Scientist: The target is an acyl-CoA dehydrogenase family protein from Bacteria.
Target sequence: MSKMISELLVEDMTAEERERAERVESILPTLRERATVTDKEGQFNPDNVRLLADAGLLGLVVPKQYGGLGGGLRDWAAACFAIGTVCPSTGLAYFFHNTSASRGTLALSALEEGLFNAEEAPKVKAFAEKVLYTMG
Starting binder sequence: SELSPRQRQFLRLIVGFLEEERDFYERALEKGWGDSAETQDTIDKYDAWISLLEGAETYEDVKAAFSRAARLFP
All structures and binding effects we discuss are computed predictions; none has been measured. Take E21K first, in the binder's helix 1. Does it leave predicted binding intact?

Colleague: Yes, it is essentially untouched in the predictions, so the starting design stays the best so far. E21 lies against the target's L106, while K21 reaches the target's L73 instead. A backbone hydrogen bond between the binder's G34 and the target's G114 disappears, but L18 gains contacts with L73 and W76. My inference is that these small gains and losses roughly cancel, and that the charge at 21 matters little.

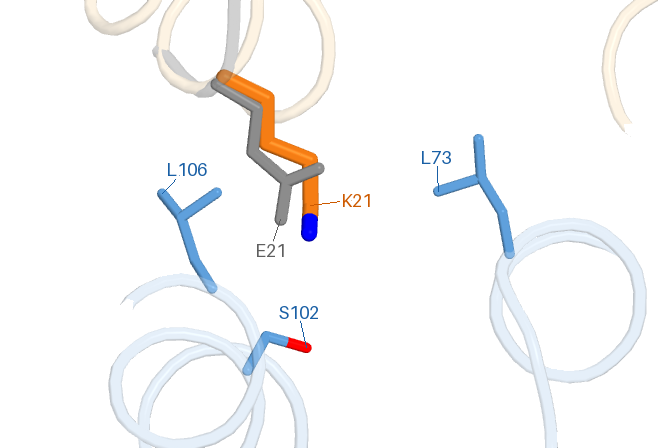
Close-up of E21K, with the target's L73, S102 and L106. Each close-up shows one of several predicted models, with close polar atoms joined by dashes; the text follows the consensus of the predictions, so the two can differ.

Scientist: Next, the double mutant R6L + Y25V, with both mutations in helix 1. Is its predicted binding stronger or weaker?

Colleague: Far weaker, so neither mutation is kept. L6 still covers the target's P88 and adds T85. The clearer loss is at 25: the tyrosine packs against L106 and L115, whereas valine keeps no steady contact with the target. Valine is probably too small to replace that aromatic ring, though the pair doesn't prove which mutation does the damage.

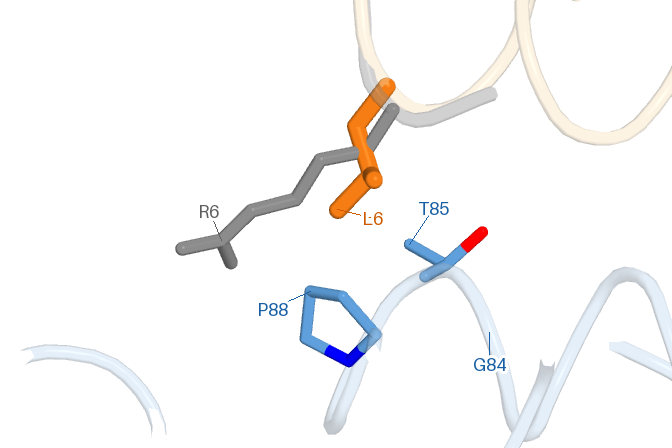
Close-up of R6L, with the target's G84, T85 and P88.

Scientist: Now P5A + F10M, near the start of helix 1. Does this pair compromise predicted recognition of the target?

Colleague: No, predicted recognition improves, and both mutations carry forward. Position 5 has no steady target contact before or after. At 10, phenylalanine sits on the target's G84, P88, G91 and L92; methionine keeps G91 but turns to C80, F81 and F95. A flexible, greasy side chain plausibly suits that pocket. Q7 also gains a hydrogen bond to T85. The pair alone can't divide the credit.

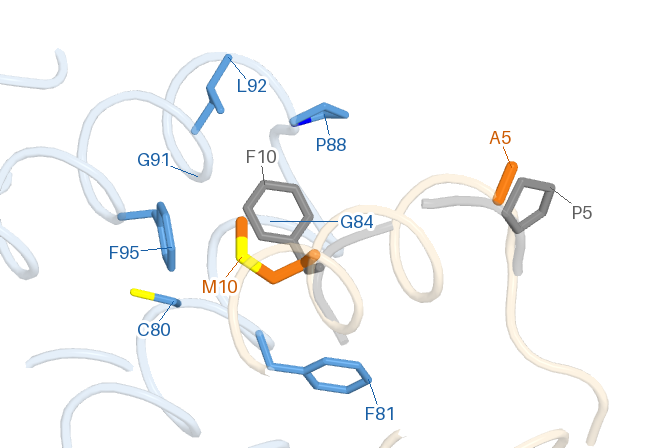
Close-up of F10M and P5A, with the target's C80, F81, G84, P88, G91, L92 and F95.

Scientist: Staying in helix 1, consider I14T + F17M. Will the target be bound less tightly, by prediction?

Colleague: Yes, far less tightly, and the best design so far is unchanged. In that design I14 packs on the target's W76 and A77, and F17 on W76, F95, T99 and S102. The mutant gives no dependable predicted complex, so its new contacts can't be read. Threonine is smaller and more polar than isoleucine, which probably hurts beside W76, but the two mutations aren't separated.

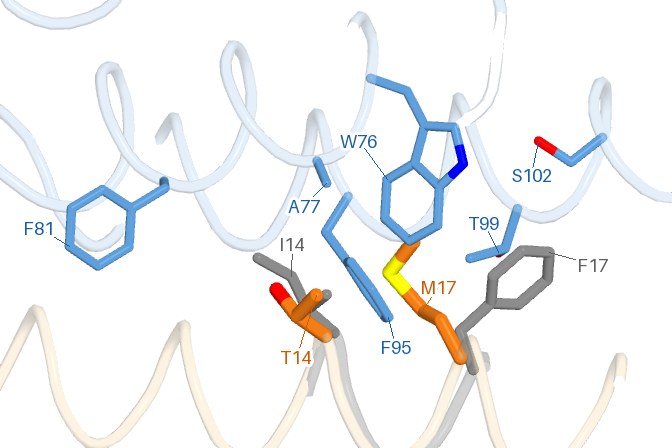
Close-up of F17M and I14T, the mutant laid onto the earlier design's pose, with the target's W76, A77, F81, F95, T99 and S102.

Scientist: What about four at once: Q7Y + W33Y + W49F + V62I? Do they leave predicted binding intact?

Colleague: No, they impair it badly, and none is kept. Before the change, Q7 touches the target's F81 and T85 and hydrogen-bonds to T85; W33, in a loop, covers L115, F116, N117 and E120; W49, in helix 2, meets L73 and A77; V62, in helix 3, meets F81. The mutant's predicted placement is too uncertain to show what replaces these contacts. The swaps look mild on paper, and nothing here says which one is at fault.

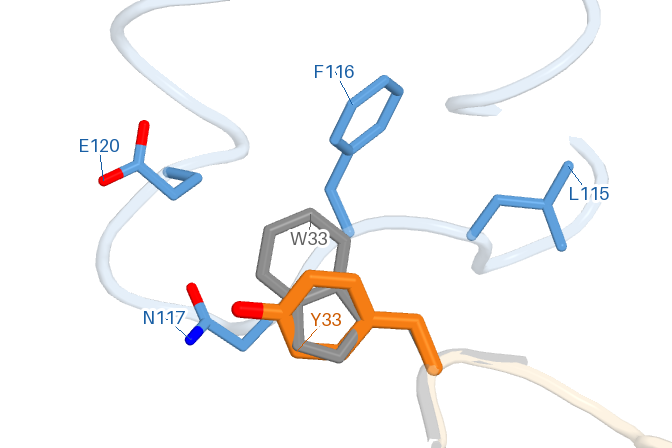
Close-up of W33Y, the mutant laid onto the earlier design's pose, with the target's L115, F116, N117 and E120.

Scientist: A single mutation, then: K31R, at the far end of helix 1. Is the mutant's predicted binding stronger or weaker?

Colleague: Neither; it's about equal, and K31 stays in the best design so far. Neither lysine nor arginine has a steady target contact here. Both are long and positively charged, so a neutral result is unsurprising.

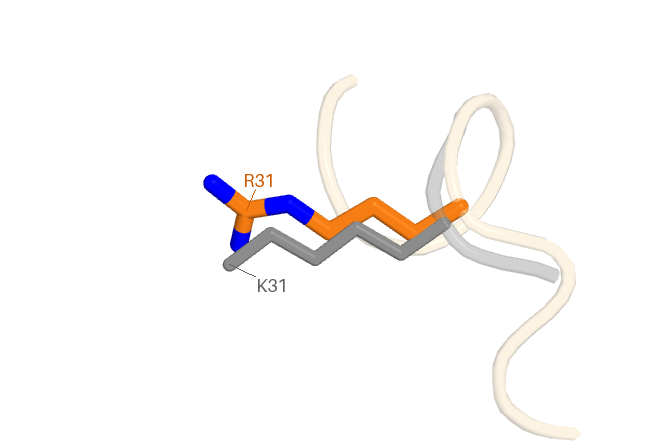
Close-up of K31R, where no target residue is close enough to be drawn.

Scientist: Now L13F + K63I, one in helix 1 and one in helix 3. Do they compromise predicted recognition?

Colleague: Yes, severely, so both are dropped. F13 keeps the target's F95 and adds L92 and F96, yet contacts elsewhere fall away: R6 with T85, E21 with L106 and F24 with F116. K63 packs on L8, while I63 only grazes E7 and L8. Isoleucine also gives up a positive charge near the acidic E7 and E11, a plausible cost, but the two effects can't be told apart.

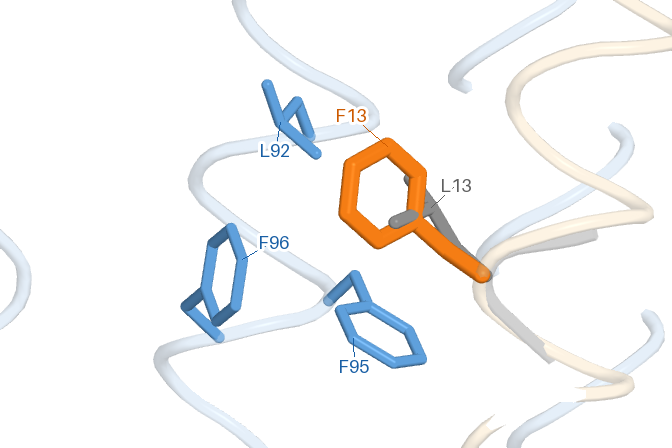
Close-up of L13F, with the target's L92, F95 and F96.

Scientist: Try M10L + I14L + E20N + W49V. Will the target be bound less tightly, by prediction?

Colleague: Yes, much less tightly; nothing is carried forward. The best design so far has M10 on the target's C80, F81, G91 and F95, I14 on W76 and A77, a salt bridge from E20 to R103, and W49 on L73 and A77. No reliable complex is predicted for the mutant. Asparagine has no charge to pair with R103, and valine is much smaller than tryptophan, so either could contribute.

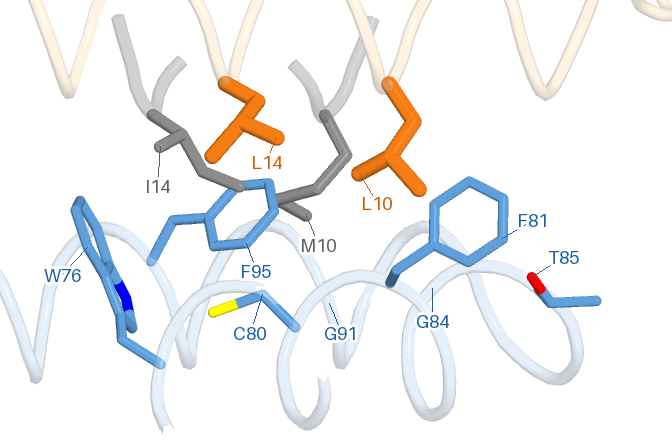
Close-up of M10L and I14L, with the target's W76, C80, F81, G84, T85, G91 and F95.

Scientist: And W33R + Y46L + A48I + Y59M, spread over the loop and helices 2 and 3? Do they leave predicted binding intact?

Colleague: Yes, essentially untouched, so the best design so far stands. R33 loses the target's F116 but keeps L115 and N117 and forms a salt bridge with E120. L46 only skims L73, where Y46 packs, and position 48 has no steady contact either way. M59 keeps M4 and F81 but gives up L8 and the tyrosine's hydrogen bond to E7. The new charge pair may offset some losses; the group result can't show that directly.

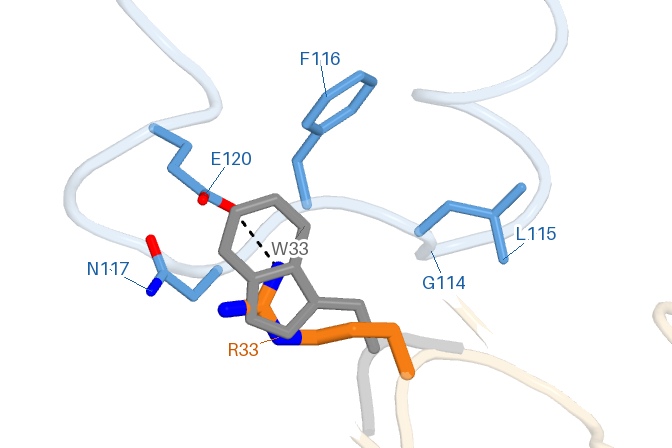
Close-up of W33R, with the target's G114, L115, F116, N117 and E120.

Scientist: Back to helix 1 with F17Y + E21M. Is the predicted binding stronger or weaker?

Colleague: Neither; about equal, and neither mutation is adopted. Y17 keeps all of the phenylalanine's contacts with the target's W76, F95, T99 and S102, then adds R103 and a hydrogen bond to S102. M21 stays on L106, as E21 does. The additions bring no predicted gain, and the contacts don't explain why.

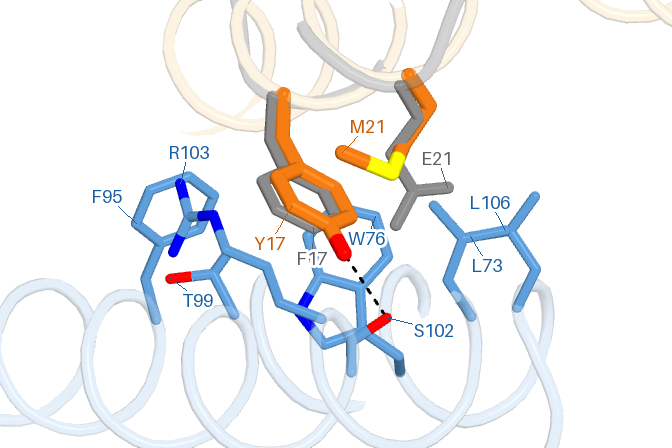
Close-up of F17Y and E21M, with the target's L73, W76, F95, T99, S102, R103 and L106.

Scientist: How about R6K? Does it compromise predicted recognition of the target?

Colleague: No, predicted recognition is unaffected, and R6 remains. Arginine makes a salt bridge with the target's D39, a hydrogen bond to the backbone of T85, and contacts with T85 and P88. Lysine holds only P88. Since so much can go at no predicted cost, those polar contacts probably contribute little.

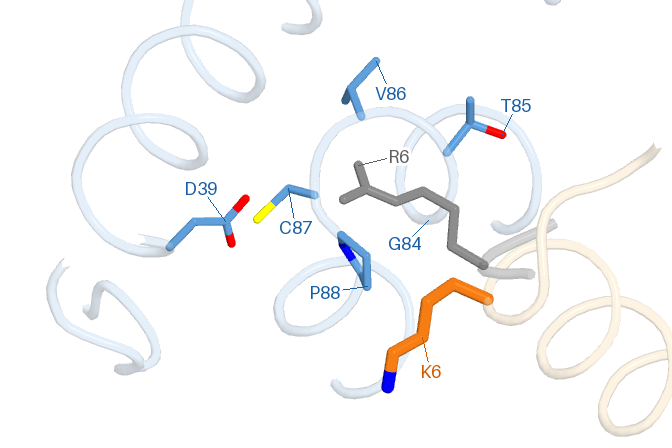
Close-up of R6K, with the target's D39, G84, T85, V86, C87 and P88.

Scientist: Position 33 again, alone this time: W33L. Will the target be bound less tightly, by prediction?

Colleague: No, more tightly, and W33L joins the best design so far. Tryptophan spreads over the target's L115, F116, N117 and E120. Leucine keeps just L115 and F116, the greasy part, while A28 gains a contact with L115. A compact hydrophobic side chain seems to match this patch better than a broad aromatic one lying partly over polar residues.

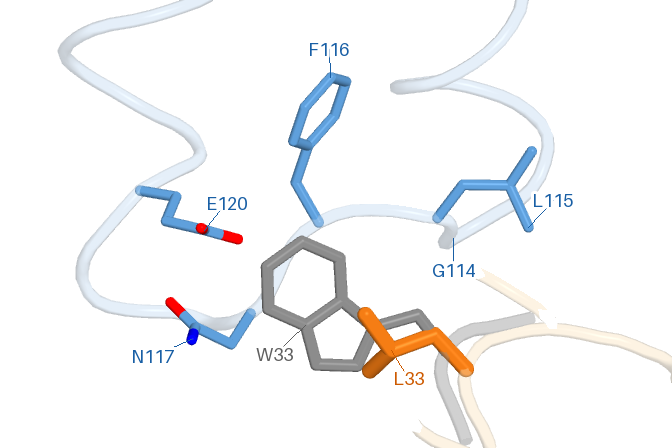
Close-up of W33L, with the target's G114, L115, F116, N117 and E120.

Scientist: What if position 10 goes back, M10F? Does that leave predicted binding intact?

Colleague: No, it impairs it, so M10 stays. Phenylalanine returns to the target's G84, P88, G91 and L92, giving up the methionine's contacts with C80, F81 and F95. This mutation stands alone, so it supports methionine itself as a source of the earlier gain. The flexible side chain probably fits among those hydrophobic residues better than the rigid ring.

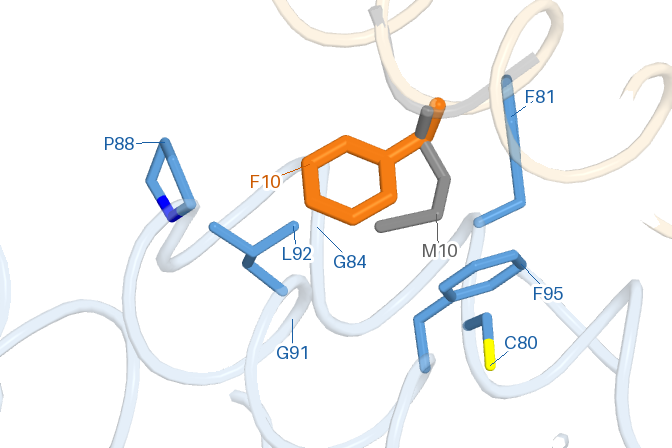
Close-up of M10F, with the target's C80, F81, G84, P88, G91, L92 and F95.

Scientist: Next, Y25L + F66L, in helices 1 and 3. Is the predicted binding stronger or weaker?

Colleague: Far weaker; both are rejected. L25 loses the tyrosine's contacts with the target's L106 and L115. L66 keeps A77 and A78 but loses L8, along with the hydrogen bond from the binder's own backbone at 66 to R74. The whole predicted pose shifts too. Replacing two aromatic rings with smaller side chains likely loosens both edges, though their shares are unknown.

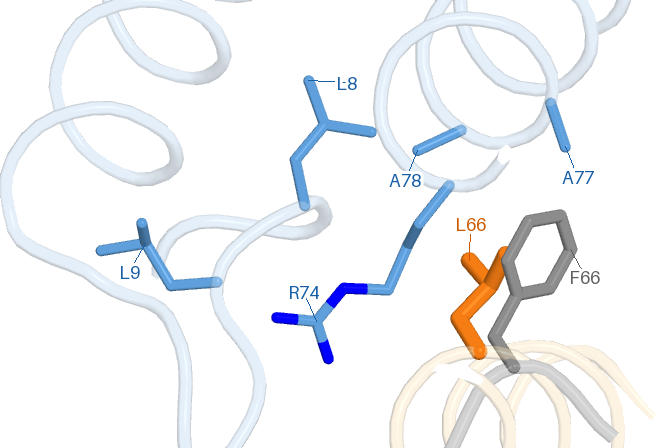
Close-up of F66L, with the target's L8, L9, R74, A77 and A78.

Scientist: Then M10H, a polar ring at position 10. Does it compromise predicted recognition?

Colleague: Yes, greatly, and M10 is retained. Histidine leaves the target's C80, F81, G91 and F95 for a hydrogen bond to the backbone of G42 and a contact with A93. Q7 also loses its hydrogen bond to T85. A polar side chain is probably a poor replacement for methionine in such a hydrophobic spot.

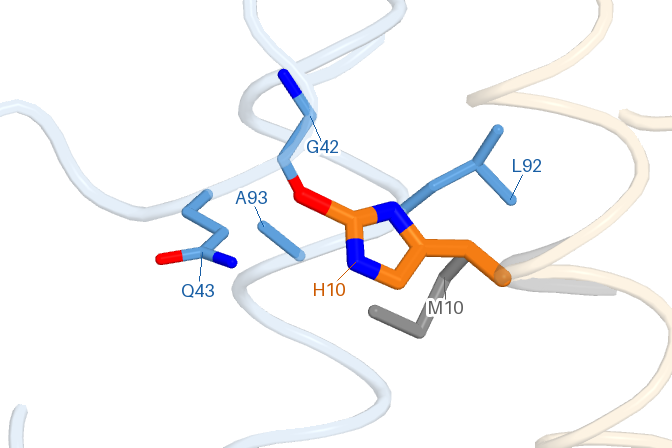
Close-up of M10H, the old binder laid onto the new pose, with the target's G42, Q43, L92 and A93.

Scientist: Now F17R + K31R + Y59M + A70G, across helices 1 and 3. Will the target be bound less tightly, by prediction?

Colleague: No, more tightly, and all four carry forward. R17 keeps the target's W76, F95 and T99 and hydrogen-bonds to S102, despite sitting near the like-charged R103. R31 forms a salt bridge with E120, which K31 barely meets. M59 keeps only F81, and G70 only brushes R74, but K63 gains a salt bridge with E11. The new opposite-charge pairs may help; no single mutation earns the credit.

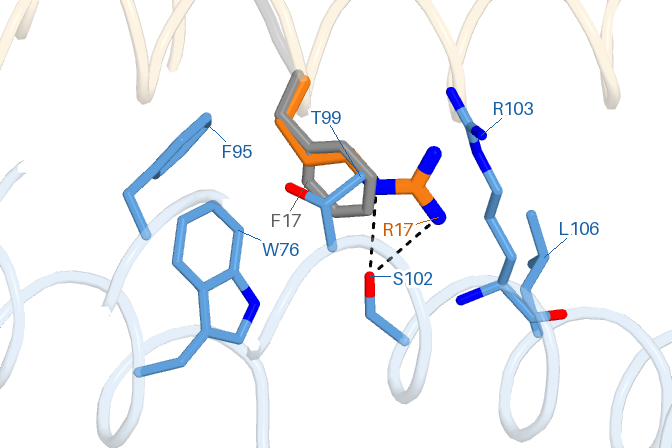
Close-up of F17R, with the target's W76, F95, T99, S102, R103 and L106.

Scientist: On that background, L13V + K63H. Do they leave predicted binding intact?

Colleague: No, they impair it, and the best design so far is kept. V13 still touches the target's F95 and adds L92. H63 holds only L8, losing L9, E11 and the salt bridge to E11. M10 also loses F95. Losing that charge pair is a likely cost, but the valine could matter as well.

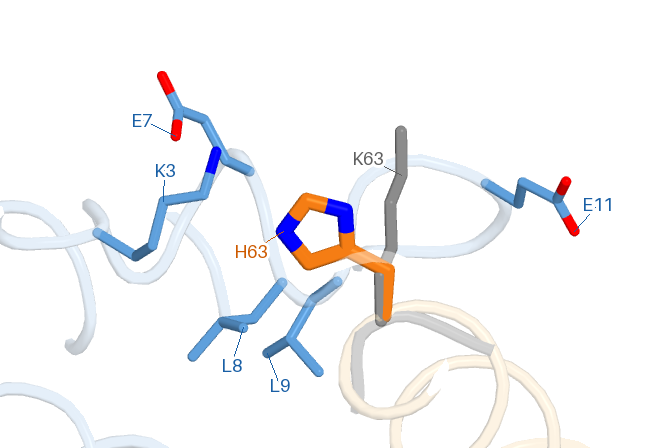
Close-up of K63H, with the target's K3, E7, L8, L9 and E11.

Scientist: And Q7L + A28Y + G34N + G70N? Is the predicted binding stronger or weaker?

Colleague: Far weaker, so none is kept. L7 stays on the target's F81 but loses T85 and its hydrogen bond. Y28 adds F116 to L115, and N70 gains a hydrogen bond to R74. N34 touches L115 but loses the backbone bond to G114. Leucine can't replace glutamine's side-chain hydrogen bond, one plausible cost among several.

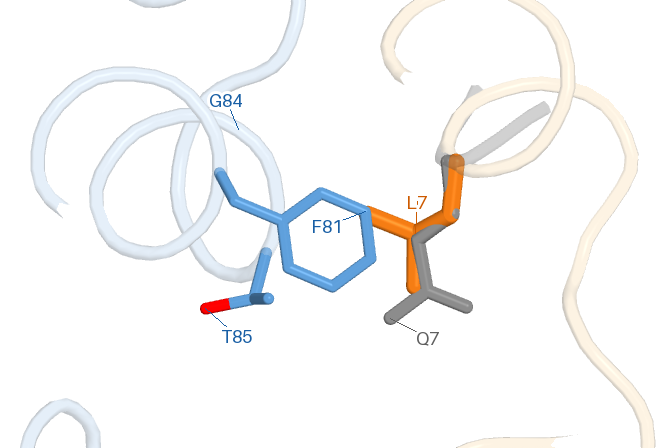
Close-up of Q7L, with the target's F81, G84 and T85.

Scientist: So which design finishes as the overall best?

Colleague: The one that took on F17R + K31R + Y59M + A70G, on top of P5A, F10M and W33L. It is predicted to bind far better than the start.
Final binder sequence: SELSARQRQMLRLIVGRLEEERDFYERALERGLGDSAETQDTIDKYDAWISLLEGAETMEDVKAAFSRAGRLFP

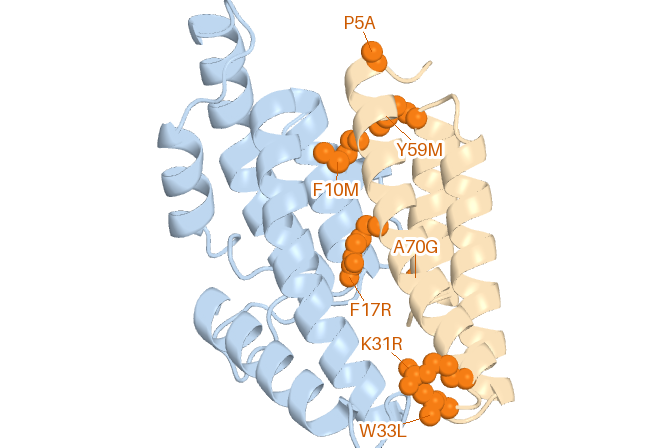
The whole final complex, target in pale blue and binder in pale orange, with the side chains that differ from the start as orange spheres.

Scientist: What does this target want from a binder, then?

Colleague: The predictions favor a hydrophobic helix 1 along the target's W76, F81, F95 and L106, with polar contacts around it. Position 10 has the clearest lesson: methionine beats phenylalanine and histidine in single swaps. At 33, leucine on L115 and F116 beats tryptophan.

Keep I14 and L13 as they are, and keep the aromatic rings at 25 and 66; every mutant changing them fares worse, though always in company. The same caution covers Q7, E20 facing R103, and W49 on L73 and A77. Position 17 tolerates tyrosine and accepts arginine within a winning group, while methionine appears only in a failing pair.

For charge, a positive residue at 63 suits E11, and arginine at 31 can pair with E120, though K31R alone changed nothing earlier. Positions 6 and 21 are forgiving: R6K and E21K are both neutral. Avoid polar side chains in the hydrophobic center and undersized ones where a ring fills space, and don't count contacts as proof: several mutants gain them without any predicted benefit.